A nanobody against a DUF1858 domain-containing protein from Facklamia

The starting design was a nanobody that sat with all three CDR loops against a DUF1858 domain-containing protein from Facklamia, spanning a helix, a strand and the acidic tail. All structures and changes in binding described here were predicted by computation, and none was checked by measurement. Residues are numbered sequentially along each chain, without an antibody numbering scheme.

Target sequence: MNNQVNISQPVSQAVEGRPDLLNLLVEIGFTPLANPKMLATVGRLTSIKKGAKLINVPIDSIIQKLQWNGYEVIDTEEE

Starting design: QVQLVESGGGLVQAGGSLRLSCAASGRTFSILVYGWFRQAPGKEREFVAAIRRISGSTYYADSVKGRFTISRDNAKNTVYLQMNSLKPEDTAVYYCAASRLYRGITDPGRYDYWGQGTQVTVSS

The predicted pose of the binder on its target:
Amino acid sequence: MNNQVNISQPVSQAVEGRPDLLNLLVEIGFTPLANPKMLATVGRLTSIKKGAKLINVPIDSIIQKLQWNGYEVIDTEEE
Amino acid sequence: QVQLVESGGGLVQAGGSLRLSCAASGRTFSILVYGWFRQAPGKEREFVAAIRRISGSTYYADSVKGRFTISRDNAKNTVYLQMNSLKPEDTAVYYCAASRLYRGITDPGRYDYWGQGTQVTVSS
Repeated sequence: MNNQVNISQPVSQAVEGRPDLLNLLVEIGFTPLANPKMLATVGRLTSIKKGAKLINVPIDSIIQKLQWNGYEVIDTEEE
Repeated sequence: QVQLVESGGGLVQAGGSLRLSCAASGRTFSILVYGWFRQAPGKEREFVAAIRRISGSTYYADSVKGRFTISRDNAKNTVYLQMNSLKPEDTAVYYCAASRLYRGITDPGRYDYWGQGTQVTVSS
């Protein structure tokens, strides 16, 4: 599936070419990423998984929202 | 793509304890939920317990709450089922299962990968 999202990948890479995913993440609470300069800087330093902790949103909630929107969720980082 | 191998089954007296292990291998990064199911002779396969791989959240069937504990060792990629206060009605083949889906964790039809099962027999 081409709709794969790796929640441990840098967010800037994860959303590249995927404006719908970026908009969903902003809606979830990743609001700084709506600014292209912040996406290009902060988005290289964090992942969806790390960012969820920073914005105090349960990772389970984010995973469910991603799946609801048709994304295949993976996590390549071992715990 | 994902293989699951159960171990730890056997014969135990009522009131006793047993720990089942499930070793996961292959492309496990796509797995979101691990579950335990069981099937007694002449009965449907039923949900026992589940754990979400990423968050560690756990879920149990009412019939085993307080007696069974599911856990996972991330470093060993192994899921455990600690079974305490065992009863004859716990006698069954226990199956480890893995799912790429968050919803429907009690539904065996939502699990993509299954182990071969391990027999647990509880004598009275």

In CDR1, F29 lay against target I74 and T76 and formed a backbone hydrogen bond with D75, while L32 rested on target V73. In CDR2, I54 nestled among target I7, I59, I63 and D75, R53 hydrogen-bonded to the D75 backbone, and S55 and S57 both bonded to target D60. In CDR3, Y102 lay along the target helix and R100 bonded to Q67. Framework N74 touched target E79. Each candidate was made from the working design, the best so far, and compared with it.

The first candidate carried T28R, at a CDR1 threonine with no stable target contact. It scored above the starting design and became the working design. R28 found no steady partner either, although a salt bridge appeared between binder R52 and target D60. Added positive charge may have suited this acidic surface, but no direct contact explained the gain.

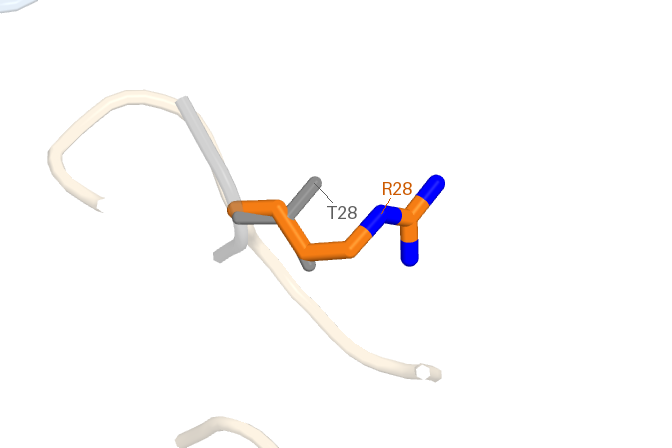
T28R, with the old side chain gray and the new one orange; target residues, blue in these close-ups, are too distant to appear here. Only one of the repeated predictions is pictured each time, with dashes for its possible hydrogen bonds; the text counts only contacts that most of the models share.

Next came R100K with Y102N. Both old residues hydrogen-bonded through their backbones to target Q67, and Y102 also bonded to D60 and packed against D60, I63 and Q64. The candidate scored far below the working design. Both Q67 bonds survived, and N102 still bonded to D60 and added a backbone bond to Q64, but it packed only against I63. Binder L32 also left target V73. Losing the broad aromatic ring was a plausible cause, though the two edits could not be separated.

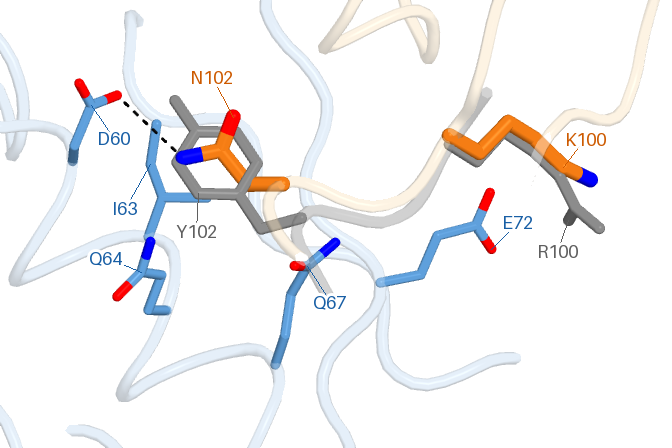
R100K and Y102N beside target D60, I63, Q64, Q67 and E72.

Y102F alone removed just the hydroxyl with which the tyrosine bonded to target D60. The result fell far below the working design. Phenylalanine kept all the packing and the backbone bond to Q67, which suggested that the hydroxyl's bond to the carboxylate mattered greatly.

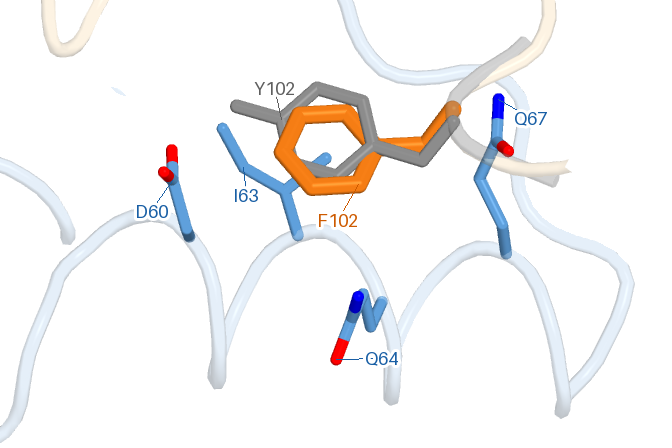
Y102F with target D60, I63, Q64 and Q67.

S99G and R103Q were then made together in CDR3, where S99 had no lasting target contact and R103 only grazed target Q67. This candidate scored above the working design, and both edits were carried forward. Neither new residue held a steady contact, though binder N74 gained a hydrogen bond to target E79. Glycine may have let the loop settle differently, but the contacts offered little explanation and neither edit could be credited alone.

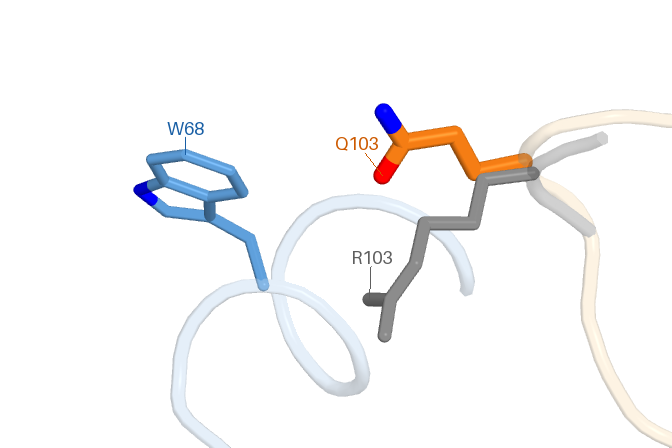
R103Q near target W68.

Another candidate combined S55I with Y102F, replacing two residues that hydrogen-bonded to target D60. It scored far below the working design, and no reliable binding pose emerged. Neither new side chain could donate a hydrogen bond, so the aspartate probably lost two partners at once.

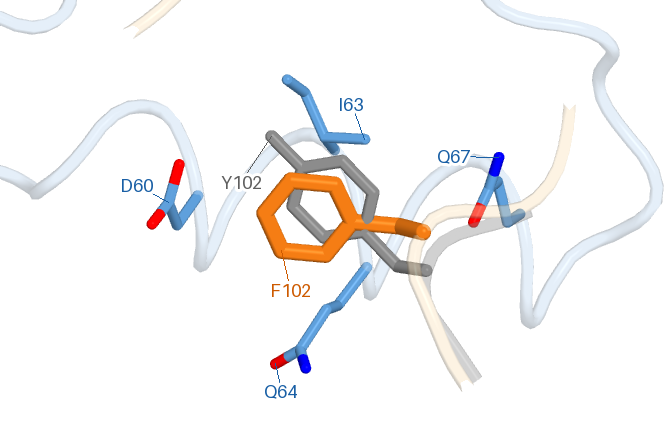
The Y102F edit of this pair, with target D60, I63, Q64 and Q67.

Y102F was also tried alone on the updated working design, whose tyrosine still bonded to target D60 and lay against the helix. It scored below that design. The ring stayed in place, but the D60 bond went, as did the bond from binder N74 to target E79. The drop was smaller than before, yet it again pointed to the hydroxyl.

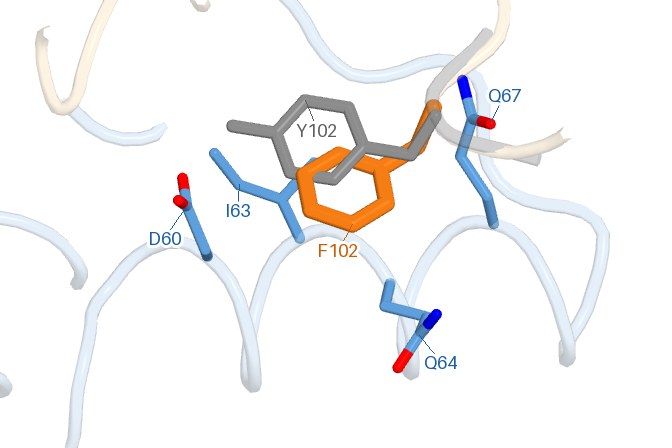
Y102F among target D60, I63, Q64 and Q67.

S55W and L101Y put large aromatic groups in place of a serine bonded to target D60 and a leucine that brushed Q67. The pair came out far below the working design and could not be placed on the target with confidence. Tryptophan may have been too bulky for the serine's spot beside D60, although L101Y could have contributed.

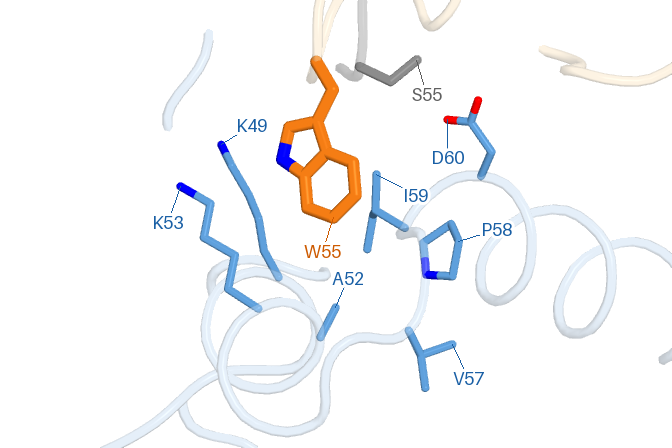
S55W with target K49, A52, K53, V57, P58, I59 and D60.

F29Y added a hydroxyl to the CDR1 ring, which in the working design packed against target D75 and T76 while its backbone bonded to D75. The candidate scored about level and was not kept. Y29 retained the backbone bond and the T76 contact but lost the D75 packing, and binder N74 lost its bond to target E79. The hydroxyl found no partner and apparently added nothing.

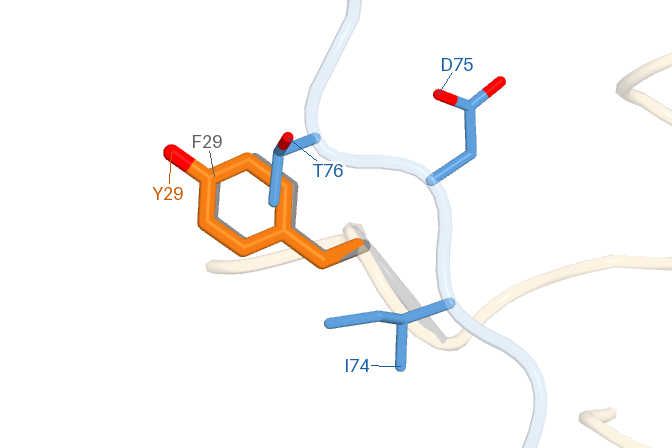
F29Y next to target I74, D75 and T76.

In CDR2, R53S was paired with I54L. R53 bonded to the backbone of target D75, and I54 touched target I7, K49, I59, I63 and D75. This left the candidate roughly even with the working design, which stayed unchanged. S53 had no steady contact, while L54 kept only I7, I59 and I63. Binder R72 gained a salt bridge to target E78, and binder N74 let go of E79. Leucine seemed able to cover the hydrophobic patch, and the new bridge may have offset the losses.

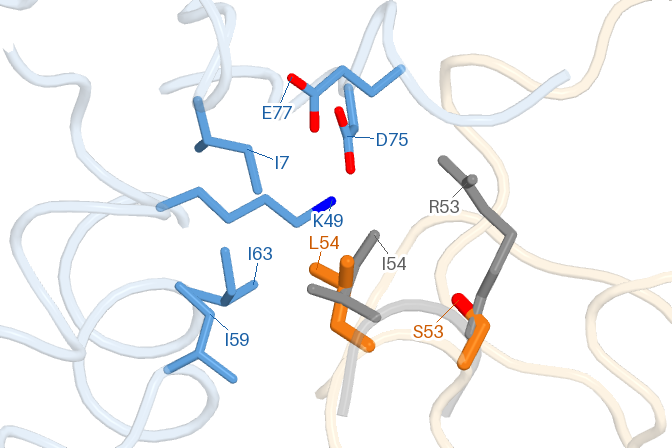
R53S and I54L with target I7, K49, I59, I63, D75 and E77.

Y59T and L101I changed two binder residues that only skimmed the target, at D60 and Q67 respectively. The candidate scored about the same as the working design and was set aside. T59 made no stable contact, and I101 still brushed Q67. The links from binder R52 to target D60 and from binder N74 to target E79 disappeared, suggesting that neither was essential.

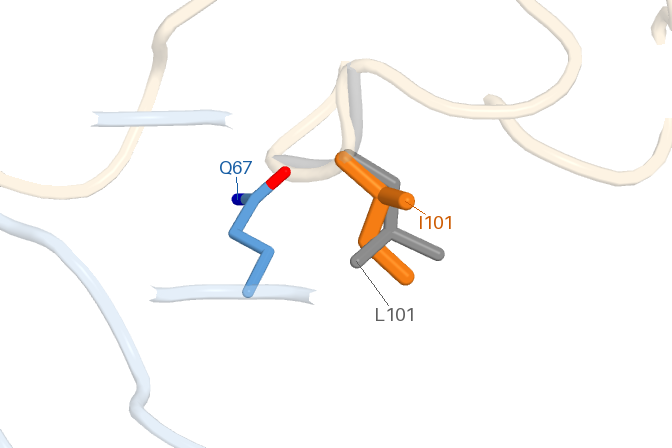
L101I beside target Q67.

R53E reversed the charge of the arginine that bonded to the backbone of target D75. It scored far below the working design, with no dependable pose. Since serine had been tolerated here alongside I54L, losing arginine was probably not the main problem. More likely, glutamate was repelled by target D75 and the acidic tail beyond it.

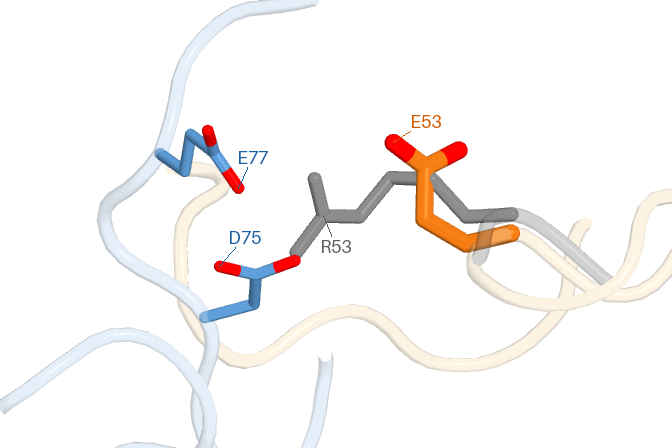
R53E, laid onto the working design's pose, near target D75 and E77.

L32A and R100H followed, shortening the leucine that rested on target V73 and replacing the arginine whose backbone bonded to Q67. Together they landed far below the working design, and the pose became uncertain. Alanine may have left a gap over V73, but a poor fit of histidine could not be excluded.

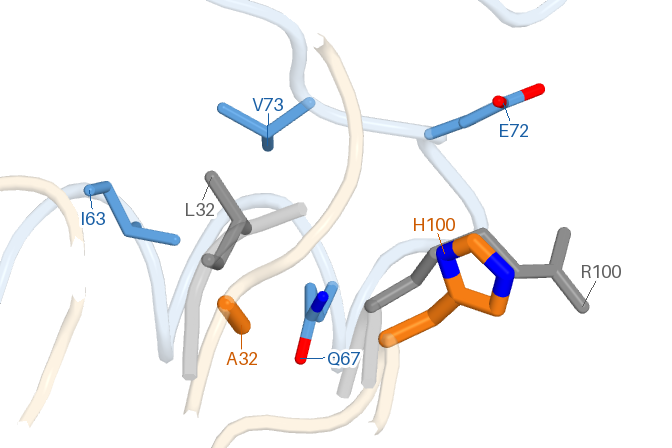
L32A and R100H with target I63, Q67, E72 and V73.

R100T changed that same arginine alone, at a position whose one steady contact was the backbone bond to target Q67. The candidate scored on a par with the working design and was not adopted. Threonine preserved the bond, so this position appeared to need neither a long side chain nor a positive charge.

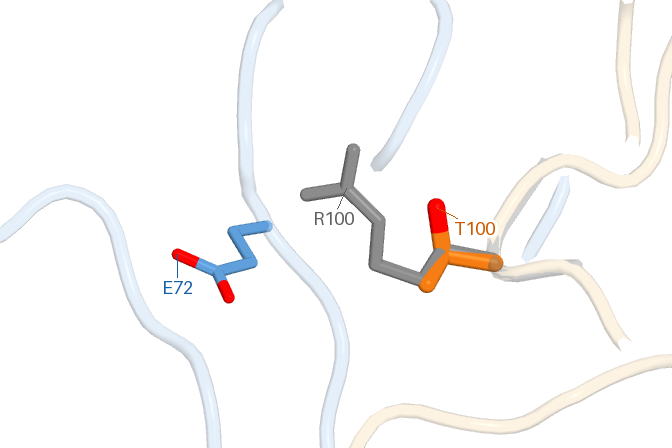
R100T near target E72.

Y59R and Y102S replaced two binder tyrosines, the first barely reaching target D60 and the second bonding to D60 and Q67 while covering the helix. The candidate scored far below the working design. R59 found no steady partner, and S102 bonded only to Q67, giving up the D60 bond and all its packing. Binder Q103 moved against target Q64, and binder F29 lost its packing on D75. Serine has a hydroxyl, but it was probably too short to stand in for Y102.

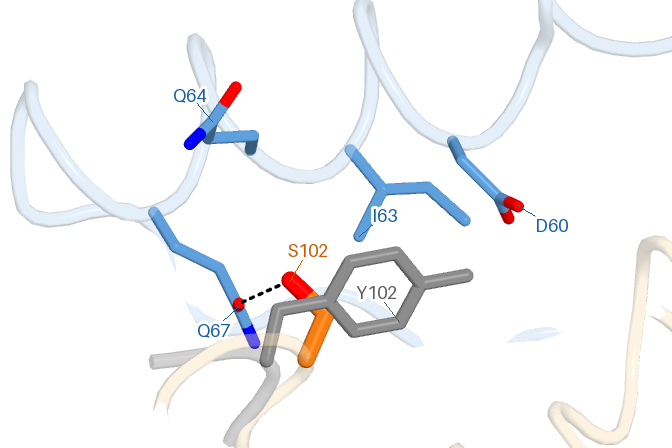
Y102S with target D60, I63, Q64 and Q67.

L32F enlarged the residue on target V73 and came with Y102F, at the tyrosine bonded to D60 and Q67. This combination also scored far below the working design. F32 spread across target I63, V73, I74 and D75, and binder R53 gained a salt bridge to D75. However, F102 lost both hydrogen bonds and the Q64 contact, and binder I54 slipped off target I7 and I63. The larger ring may have displaced its neighbours, though Y102F alone could have accounted for the drop.

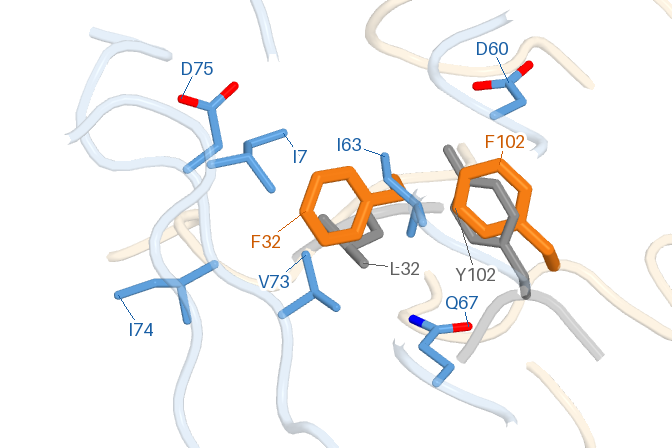
L32F and Y102F with target I7, D60, I63, Q67, V73, I74 and D75.

R100N with Y102F altered both CDR3 residues whose backbones held target Q67, including the tyrosine bonded to D60. The score was far below that of the working design. N100 bonded to the backbone of target V73 instead, and F102 kept only its packing on D60 and Q64. Binder R53 and R72 formed salt bridges with target E78, while R52 lost its bridge to D60. New contacts at the tail apparently could not make up for a looser hold on the helix.

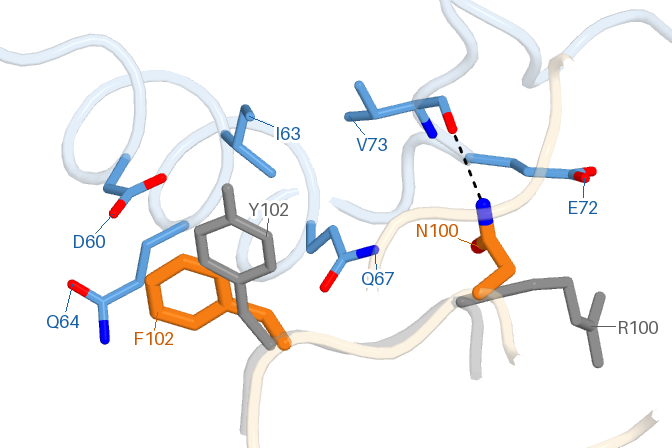
R100N and Y102F with target D60, I63, Q64, Q67, E72 and V73.

F29S was combined with I54L. F29 packed against target D75 and T76 and shared a backbone bond with D75, while I54 sat among target I7, K49, I59, I63 and D75. The candidate scored above the working design and replaced it. S29 kept the backbone bond and both touched and hydrogen-bonded to target E79, which binder N74 released. L54 covered I7, I59 and I63. Binder R28 now bonded to the backbone of target E78, and R53 formed a salt bridge with D75. A small polar residue may have let the acidic tail approach the arginines, though neither edit was tested alone.

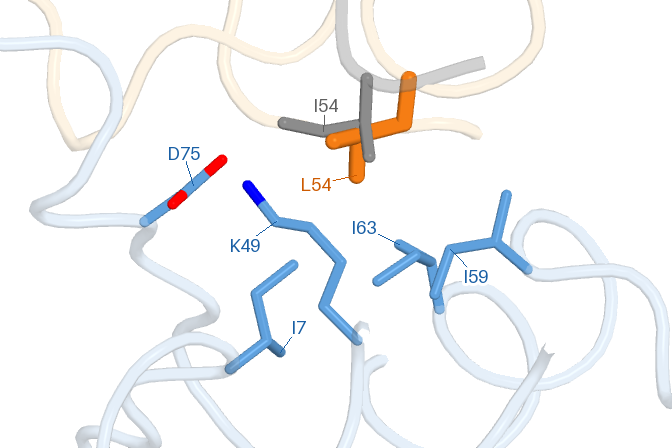
I54L with target I7, K49, I59, I63 and D75.

That candidate was the best overall, carrying T28R, F29S, I54L, S99G and R103Q. It scored far above the starting design, with a confidently predicted interface.

Final design: QVQLVESGGGLVQAGGSLRLSCAASGRRSSILVYGWFRQAPGKEREFVAAIRRLSGSTYYADSVKGRFTISRDNAKNTVYLQMNSLKPEDTAVYYCAAGRLYQGITDPGRYDYWGQGTQVTVSS

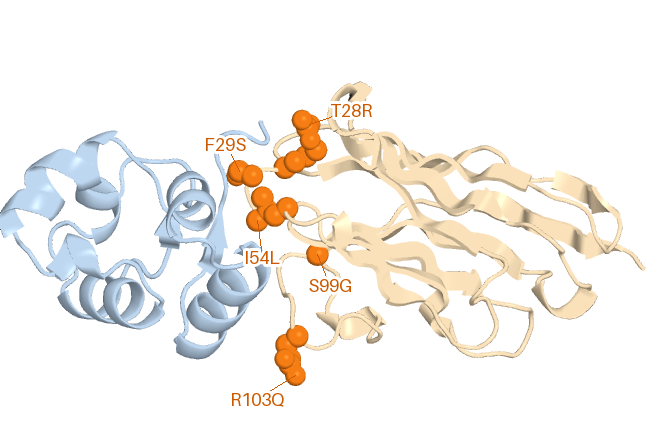
The final complex, with the target pale blue, the binder pale orange and side chains that differ from the start as orange spheres.

The predictions favored a binder that held the target's helix with tyrosine at position 102, supplying both a ring against I63 and Q64 and a hydroxyl for D60. Every candidate that replaced it scored lower. Target D60 was also met by binder S55, S57 and R52, and bulky hydrophobic replacements for S55 fared badly, although they were tried only in pairs. Position 54 suited leucine or isoleucine over target I7, I59 and I63, and leucine remained the safest choice at position 32 over V73. Positions 29 and 100 made backbone bonds to target D75 and Q67 and tolerated some side-chain variation.

At the acidic tail, the predictions favored polar and positive partners: S29 and R27 for target E79, R28, R53 and R72 for E78, and R53 for D75. They argued most clearly against putting negative charge at position 53 or giving up either the ring or the hydroxyl of Y102.